Redesigning a minibinder against an archaeal GINS family protein

The target is a DNA replication complex GINS family protein from a Euryarchaeota archaeon.

Target sequence: MTLTPIQVDKVCTDLQTAVRVEKSSKKVRKIESDFYRSVLEALRTLRIEADGAVASDIEKYMKIKERIKQVETDFTVFFQLRFSKLMRLSLHEVEGEEWNQLTSEEKEFLEKQKQIIQDVMRRFTDTSGRETTPPAVTKEEMEIQPVSEQKRVDDNYVLLRITSDLPPISQPEGDYVLRNNDIIHLKESFANMLISRKWAEKIQV

Starting minibinder: GKRRAYVALWVQDADGYWIRVVNVVIDVPDEIRSDEDLERWYEENPEEFIERAARALIEQGYFPRPGNLYRLAAFRLVEVED

Predicted structure:
Amino acid sequence: MTLTPIQVDKVCTDLQTAVRVEKSSKKVRKIESDFYRSVLEALRTLRIEADGAVASDIEKYMKIKERIKQVETDFTVFFQLRFSKLMRLSLHEVEGEEWNQLTSEEKEFLEKQKQIIQDVMRRFTDTSGRETTPPAVTKEEMEIQPVSEQKRVDDNYVLLRITSDLPPISQPEGDYVLRNNDIIHLKESFANMLISRKWAEKIQV
Amino acid sequence: GKRRAYVALWVQDADGYWIRVVNVVIDVPDEIRSDEDLERWYEENPEEFIERAARALIEQGYFPRPGNLYRLAAFRLVEVED
């Protein structure tokens, strides 16, 4: 979707204002719900215009590239200011009033960031090892969409379903506390031992 | 149409820490129409449920580290797209 020239001008002005407001305040301030999308659309519009001008009007092309650079610079400053505040918020409880100043993208970021921080903190505060029961999944965690990653196949490893609750098993690489229906990716030698004892079944792919 | 479910799995890393939740999508029988139906199906068919979740991990390309453990945390139905 492209914007009109007036719409692009408004986005550029609003972005400059947002930078000024974020510099002047220790707390996040309300921004329009479509703020991030608007900046993206303005940049997309300007880039299309630059591409259209590059072969035929070098002066117009250079003016558009200057505008693009200014928008990118302003957005980088805004992003750094804003997200520095969001990172601070991710470490603390957020008051309802301040929460209401955030866009949906920012709320989503905070929720994900809090999960990452919690995971890291658990590693530092849970020194008991592998016997720890995982925390309950929250409603928000259940709504996270799957992330696609590159396929990898490791010929030395086998994917298993554990078929019963097992006592702790010591191996050179560490202790395993395995329960019925756990999925685990193990070296073939250890996996074959579990299979031979009927404690696991290989998952066919 | 086909019915599908989100399945959330806790990931324990090789050092024994629970580090994140991974969500995968599995196909479920057409007669599963509610989260209560889904829970009953899991209770009656845990091997099949878990094997579908494990295959989904592989199919979605998430197979990154030796020694990772995946433990069922939660599941719910997903509406089928038109």
């Amino acid at each position: 979707m492209t914007l009109t020239p007036i719409q692009v001008d408004k986005v550029c002005t609003d972005l400059q204002t947002a930078v000024r407001v974020e510099k002047s305040s220790k707390k996040v301030r309300k921004i329009e719900s479509d703020f991030y999308r608007s900046v993206l659309e303005a940049l997309r519009t300007l880039r299309i215009e630059a591409d259209g001008a590059v072969a035929s009007d070098i002066e117009k092309y250079m003016k558009i590239k200057e505008r693009i650079k200014q928008v990118e610079t302003d957005f980088t400053v805004f992003f750094q200011l804003r997200f520095s505040k969001l990172m601070r918020l991710s470490l603390h409880e957020v008051e309802g009033e301040e929460w209401n100043q955030l866009t949906s993208e920012e709320k989503e970021f905070l929720e994900k960031q809090k999960q990452i921080i919690q995971d890291v903190m658990r590693r530092f505060t849970d020194t008991s090892g592998r016997e720890t029961t995982p925390p309950a999944v929250t409603k928000e965690e259940m709504e996270i969409q799957p992330v696609s990653e590159q396929k990898r196949v490791d010929d030395n490893y086998v994917l298993l379903r554990i078929t019963s609750d097992l006592p702790p098993i010591s191996q050179p690489e560490g202790d395993y506390v395995l329960r019925n229906n756990d999925i685990i990716h193990l070296k073939e030698s250890f996996a074959n031992m579990l299979i031979s004892r009927k404690w696991a079944e290989k998952i066919q792919v | 149409g086909k019915r599908r479910a989100y399945v959330a799995l806790w990931v324990q890393d090789a050092d024994g820490y629970w580090i994140r939740v991974v969500n995968v999508v599995i196909d479920v029988p057409d007669e599963i129409r509610s989260d209560e139906d889904l829970e009953r199906w899991y209770e009656e068919n845990p091997e099949e449920f878990i094997e579908r979740a494990a295959r989904a991990l592989i199919e979605q390309g998430y197979f990154p580290r030796p020694g990772n453990l995946y433990r069922l945390a939660a599941f719910r139905l997903v509406e089928v797209e038109d």

All structures described here, and every rise, fall or lack of change in affinity, are computed rather than measured.

Round 1 makes two replacements in the binder, Q12->N and A74->L. Q12 grazes target R130, and A74 rests against target M142. Predicted affinity is essentially unchanged, so the starting sequence remains the working design. N12 brushes target E131 and L74 finds no lasting partner, which suggests that the contact between A74 and M142 is dispensable.

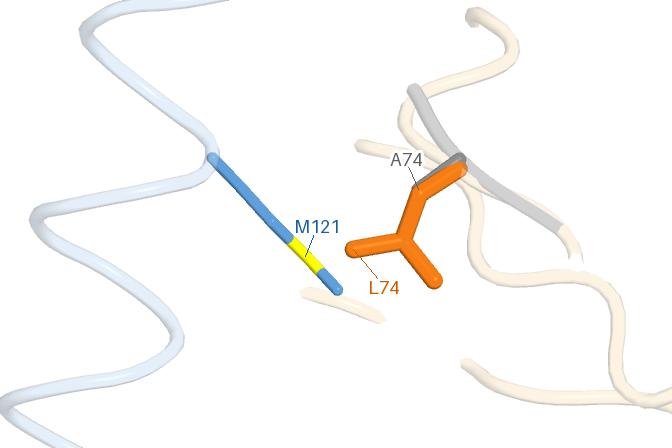
A74->L near target M121, with the old binder overlaid on the new pose, the old side chain in gray, the new one in orange and target residues in blue. Dashes in these pictures mark polar contacts in a single prediction; the description keeps to bonds found in a majority of the models.

Round 2 tries W10->V and I19->D. W10 lies against target P134, P135 and V137 and hydrogen bonds to the P135 backbone, while I19 only skims target R123. Again, predicted affinity holds steady. Neither new residue keeps a contact, and the binder shifts. The contacts do not explain why losing the tryptophan costs so little.

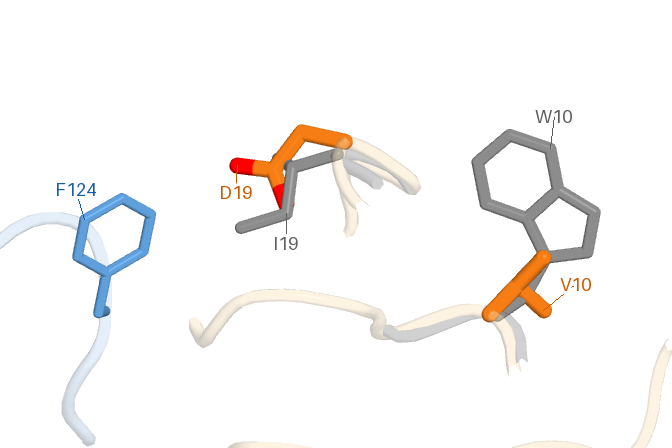
W10->V and I19->D near target F124, with the old binder overlaid on the new pose.

Round 3 alters the binder's third strand with G67->M, A73->M, F75->I and R76->F. G67 pairs backbone to backbone with target H185, A73 touches target V137, and F75 and R76 meet target M142, F75 only faintly. Predicted affinity decreases. The binder adopts a different pose, in which M67 keeps the backbone pairing and reaches target E173, Y176 and L186. The other three make little or no contact, which may outweigh that gain.

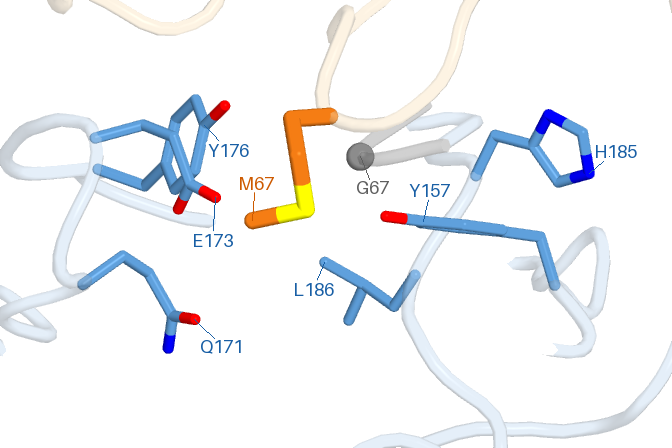
G67->M among target Y157, Q171, E173, Y176, H185 and L186.

Round 4 combines G16->R, P66->V, N68->M and R71->S. G16 grazes target G129 and R130, P66 leans on target Y157, and N68 pairs with the H185 backbone. R71 forms a salt bridge with target D182, hydrogen bonds to the V177 backbone, and lies against P134 and the like-charged R179. The result is a decrease in predicted affinity. In an altered pose, R16 skims target V94, V66 still meets Y157, M68 loses the pairing, and S71 has only a hydrogen bond to D182. Weaker anchoring of the third strand is a plausible cause.

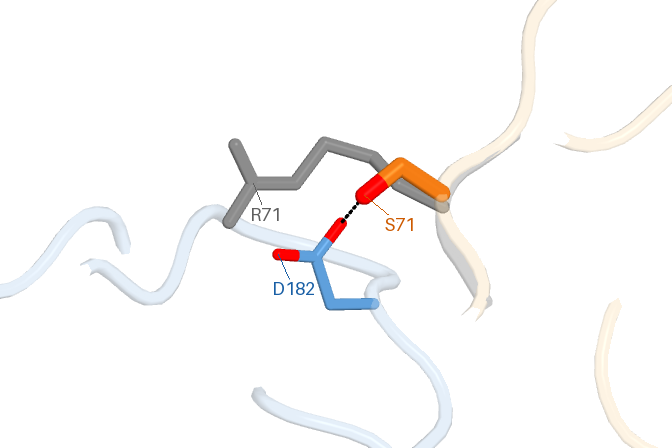
R71->S beside target D182, with the old binder overlaid on the new pose.

Round 5 brings W18->L, N23->M, A54->Y and L69->Y. W18 covers target T133, P134 and P135, and N23 hydrogen bonds to the backbone of target E141 and I144. A54 sits against target I183 and I203, and L69 against D182 and I184. Predicted affinity decreases sharply. The binder cannot be placed reliably, so there are no new contacts to read. Tyrosines may crowd sites that held smaller side chains, but no single replacement can be blamed.

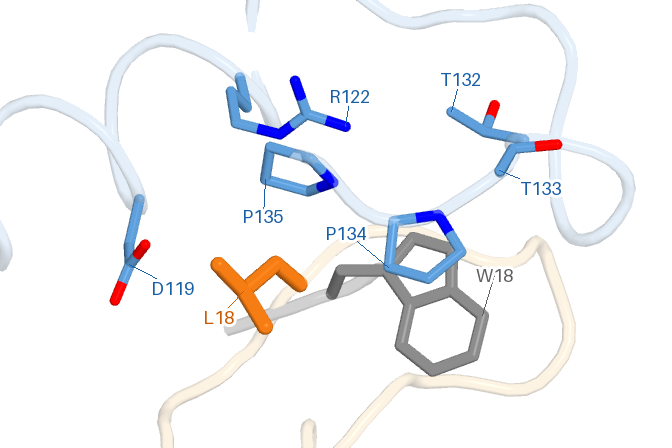
W18->L overlaid on the earlier pose, near target D119, R122 and T132 to P135.

Round 6 trims two side chains with I50->A and L69->V. I50 touches target R161, N181 and I183, and L69 touches D182 and I184. There is no clear change in predicted affinity. A50 still reaches R161 and I183, and V69 keeps both partners, so smaller nonpolar residues appear adequate here.

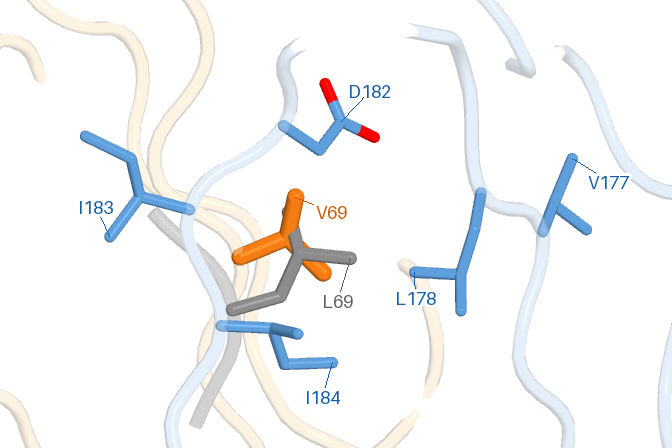
L69->V with target V177, L178, D182, I183 and I184.

Round 7 replaces charged residues through D13->Q, R20->G, E51->A and R71->Q. D13 and R71 form salt bridges with target R123 and D182 respectively, R20 has no regular partner, and E51 sits near the like-charged target E201. A large decrease in predicted affinity follows. No dependable pose emerges. Losing the salt bridges could be responsible, as could placing a flexible glycine in a strand.

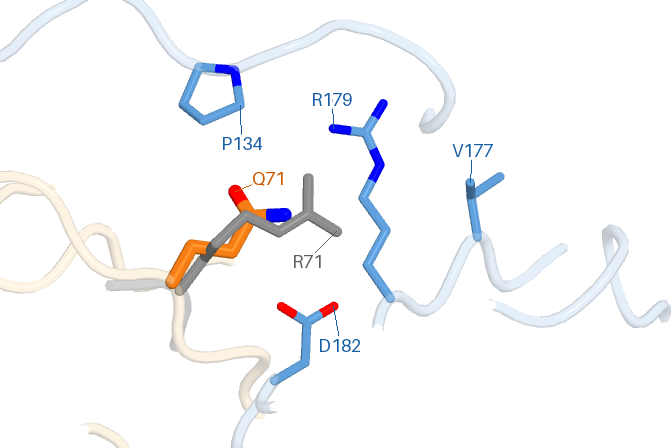
R71->Q overlaid on the earlier pose, with target P134, V177, R179 and D182.

Round 8 tests Y6->K, Q12->E, I19->Q and E59->K. Y6 hydrogen bonds to target Q145, while Q12, I19 and E59 lightly touch target R130, R123 and K151, respectively. Predicted affinity decreases steeply. The binder's placement is again too uncertain to interpret, and the modest original contacts do not account for so large an effect.

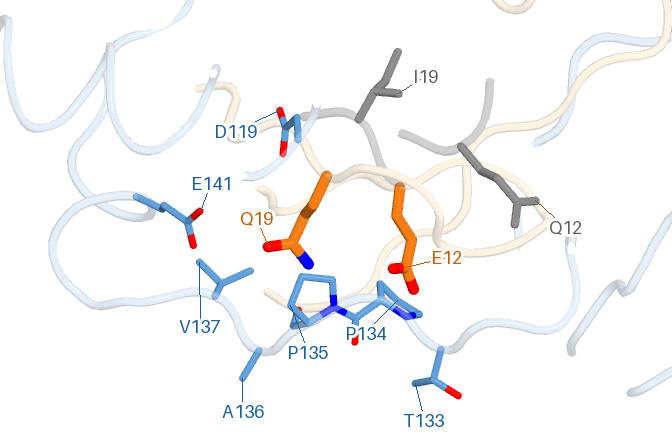
I19->Q and Q12->E overlaid on the earlier pose, near target D119, T133 to V137 and E141.

Round 9 pairs E51->Q with N68->D. E51, on the binder's second helix, is close to the negative charge of target E201, and N68 pairs with the H185 backbone. Predicted affinity increases, and this variant becomes the working design. Q51 hydrogen bonds to target E201 and the backbone of K202 and Q204, and rests on I203. D68 preserves the backbone pairing. Elsewhere, binder Q12, W18 and Y62 gain contacts with target R130, E131 and V147. Exchanging a repelled carboxylate for a neutral amide that can donate hydrogen bonds is the likeliest explanation, although the two replacements are not tested separately.

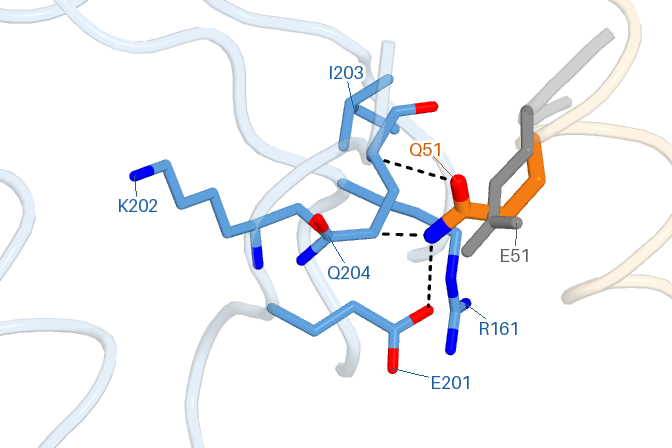
E51->Q with target R161 and E201 to Q204.

Round 10 applies A54->V and P66->V to the new working design. A54 sits against target I183 and I203, and P66 against Y157. Predicted affinity decreases. Both valines keep these partners, but binder Q51 leaves I203, and Q12 and W18 lose their new hydrogen bonds. Extra bulk at 54 may nudge the helix, or the loop may need proline's rigidity.

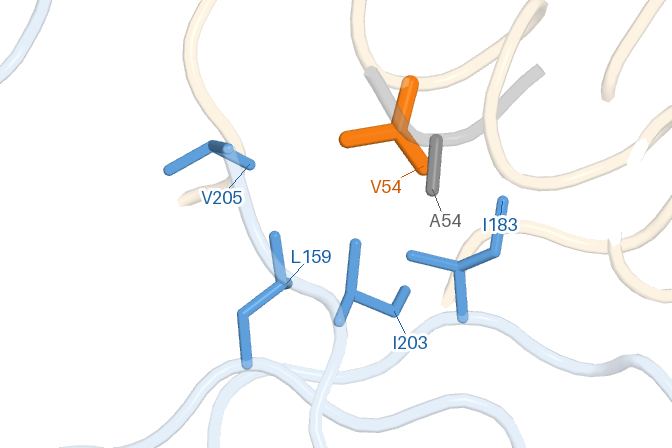
A54->V with target L159, I183, I203 and V205.

Round 11 introduces R55->H, Q60->E, F63->L and R71->Y. R55 lies along target Q204 and hydrogen bonds to its backbone, Q60 has no regular contact, and F63 skims target Q150 to R152. R71 retains its network around D182, which now includes the target T132 backbone. The decrease in predicted affinity is large. H55 keeps the arginine's contacts, E60 grazes target S148 and L63 settles on K151, but Y71 touches only P134. Binder Q12, G16 and W18 also lose hydrogen bonds. Suspicion falls on position 71, since tyrosine cannot supply a salt bridge.

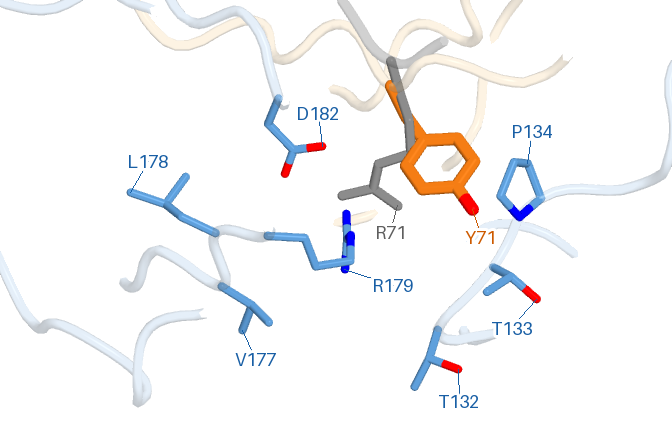
R71->Y with target T132 to P134, V177 to R179 and D182.

Round 12 consists of Q12->R, Y17->F, V21->T and L69->K. Q12 hydrogen bonds to target R130 and the E131 backbone, Y17 rests on R123, V21 grazes V137, and L69 lies on D182 and I184. This set decreases predicted affinity. K69 keeps those partners, adding a salt bridge to target E93 and a hydrogen bond to the V177 backbone. R12 also reaches E93, while F17 and T21 have no stable contacts. The binder shifts and its W10 leaves target P134 and P135, so the new salt bridge may come at the expense of the overall fit.

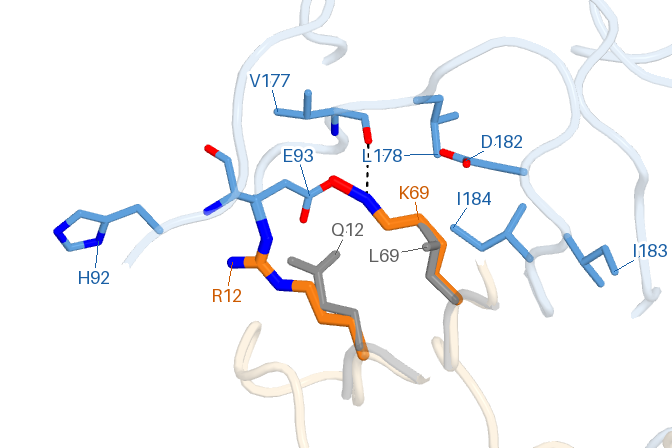
L69->K and Q12->R near target H92, E93, V177 and D182 to I184, with the old binder overlaid on the new pose.

Round 13 makes D15->G and N23->Y. In the working design D15 has no persistent partner, while N23 touches target M142 and hydrogen bonds to the E141 backbone. Predicted affinity decreases. G15 is likewise unengaged, and Y23 keeps M142 but loses the hydrogen bond, which may have depended on a short polar side chain.

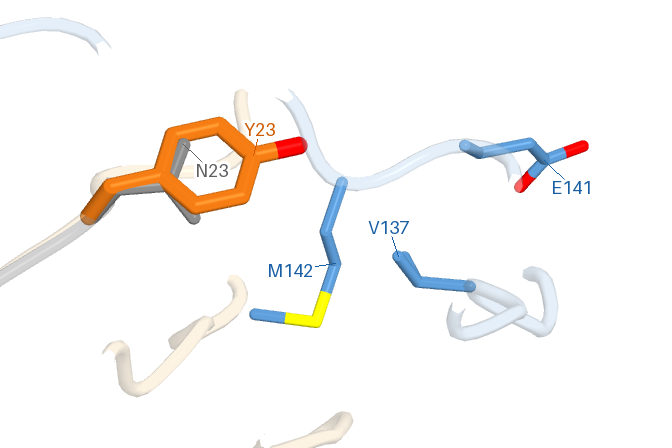
N23->Y with target V137, E141 and M142, with the old binder overlaid on the new pose.

Round 14 tries R20->H, P46->L, E47->P and R55->H. R20 has no regular contact, P46 skims target N181, E47 lies against R161, and R55 engages Q204. Here predicted affinity decreases. H20 remains free, L46 rests on N181, and P47 and H55 keep the old partners. Despite gains elsewhere, binder Y42 loses a hydrogen bond to N181, Q51 leaves I203, and Y62 leaves V147. Moving the proline along the helix may disturb how it sits.

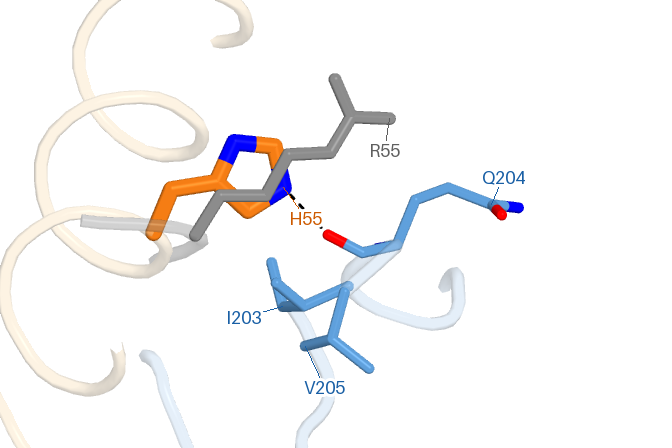
R55->H with target I203, Q204 and V205.

Round 15 couples Y62->W with R71->Y. Y62 rests on target V147, and R71 holds the salt bridge to D182 and the surrounding hydrogen bonds. Predicted affinity decreases strongly. W62 only brushes target Q145, Y71 again keeps just P134, and binder Q12, G16 and W18 lose the same bonds as in round 11. The repetition suggests that R71 also helps hold target R130 and E131 against the binder.

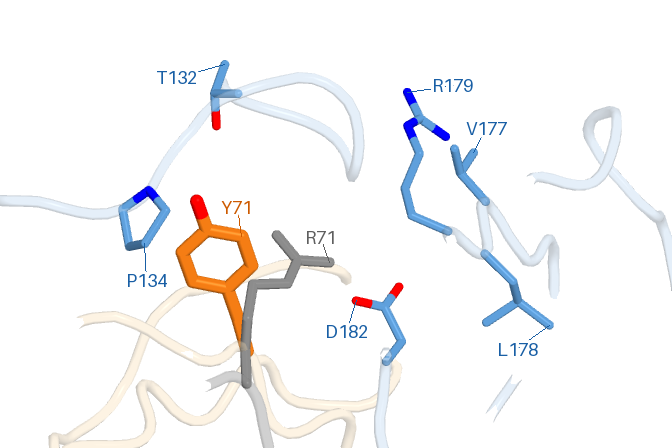
R71->Y with target T132, P134, V177 to R179 and D182.

Round 16 combines A14->S, Y17->S, L57->F and R71->Q. The A14 backbone hydrogen bonds to target R130, Y17 rests on R123, L57 grazes I183, and R71 pairs its charge with D182. The outcome is a large decrease in predicted affinity. S14 just brushes R130, S17 and F57 make no lasting contact, and Q71 has only a hydrogen bond to D182. A neutral amide seems a poor substitute for arginine here, though the other replacements may contribute.

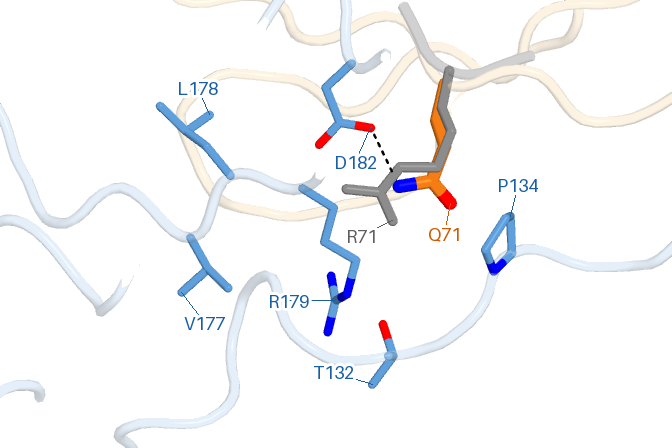
R71->Q with target T132, P134, V177 to R179 and D182.

Round 17 makes D15->G, V21->R, Y62->N and R65->G. D15 has no persistent partner, V21 grazes target V137, Y62 rests on V147, and R65 hydrogen bonds to H185 through its own backbone. Predicted affinity increases, and the variant becomes the working design. G65 keeps the backbone bond, R21 skims target E93, and G15 and N62 have no regular contacts. The binder shifts, adding packing between its Y42 and target N181 and between its Q51 and target Q204, while Y17 leaves R123 and A54 leaves I183. The gain may come from this repositioning, as the new side chains' own contacts do not explain it.

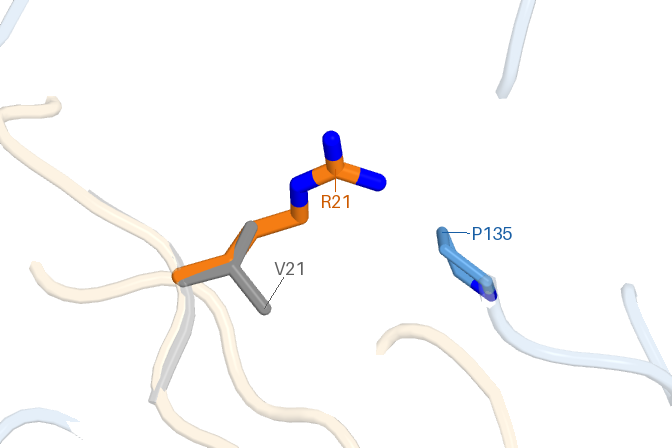
V21->R near target P135, with the old binder overlaid on the new pose.

This is the best design of the run, with predicted affinity far above that of the start. It carries E51->Q and N68->D from round 9, plus D15->G, V21->R, Y62->N and R65->G from round 17.

Final minibinder: GKRRAYVALWVQDAGGYWIRRVNVVIDVPDEIRSDEDLERWYEENPEEFIQRAARALIEQGNFPGPGDLYRLAAFRLVEVED

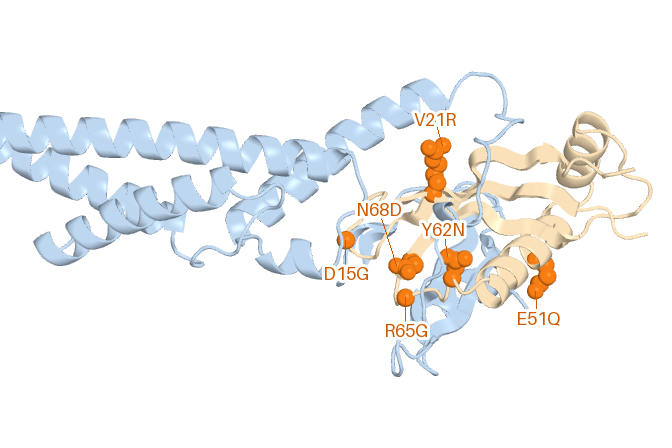
The whole final complex, with the target in pale blue, the binder in pale orange and side chains that differ from the start as orange spheres.

The predictions favor a binder whose third strand pairs with target I183 and H185 through the backbones of G67, D68 and Y70. Beside that pairing, position 69 suits leucine or valine against target D182 and I184, and position 71 suits arginine, which can reach both D182 and the V177 backbone. Every variant lacking R71 has lower predicted affinity, though each carries other replacements too. In the preceding loop, binder P64 rests on target L159 and H185, and P66 on Y157, while the bond from position 65 needs no side chain.

The binder's second helix supplies most of the remaining interface, with nonpolar I50, A54 and I58 against target I183, I203 and V205, and R55 bonding to the Q204 backbone. Nearby, binder Y42 hydrogen bonds to target N181. The predictions favor a neutral amide at 51 and a small residue at 54. They argue against a negative charge facing target E201, against giving up R71 or P66, and against pursuing new contacts that pull the binder away from those it already has.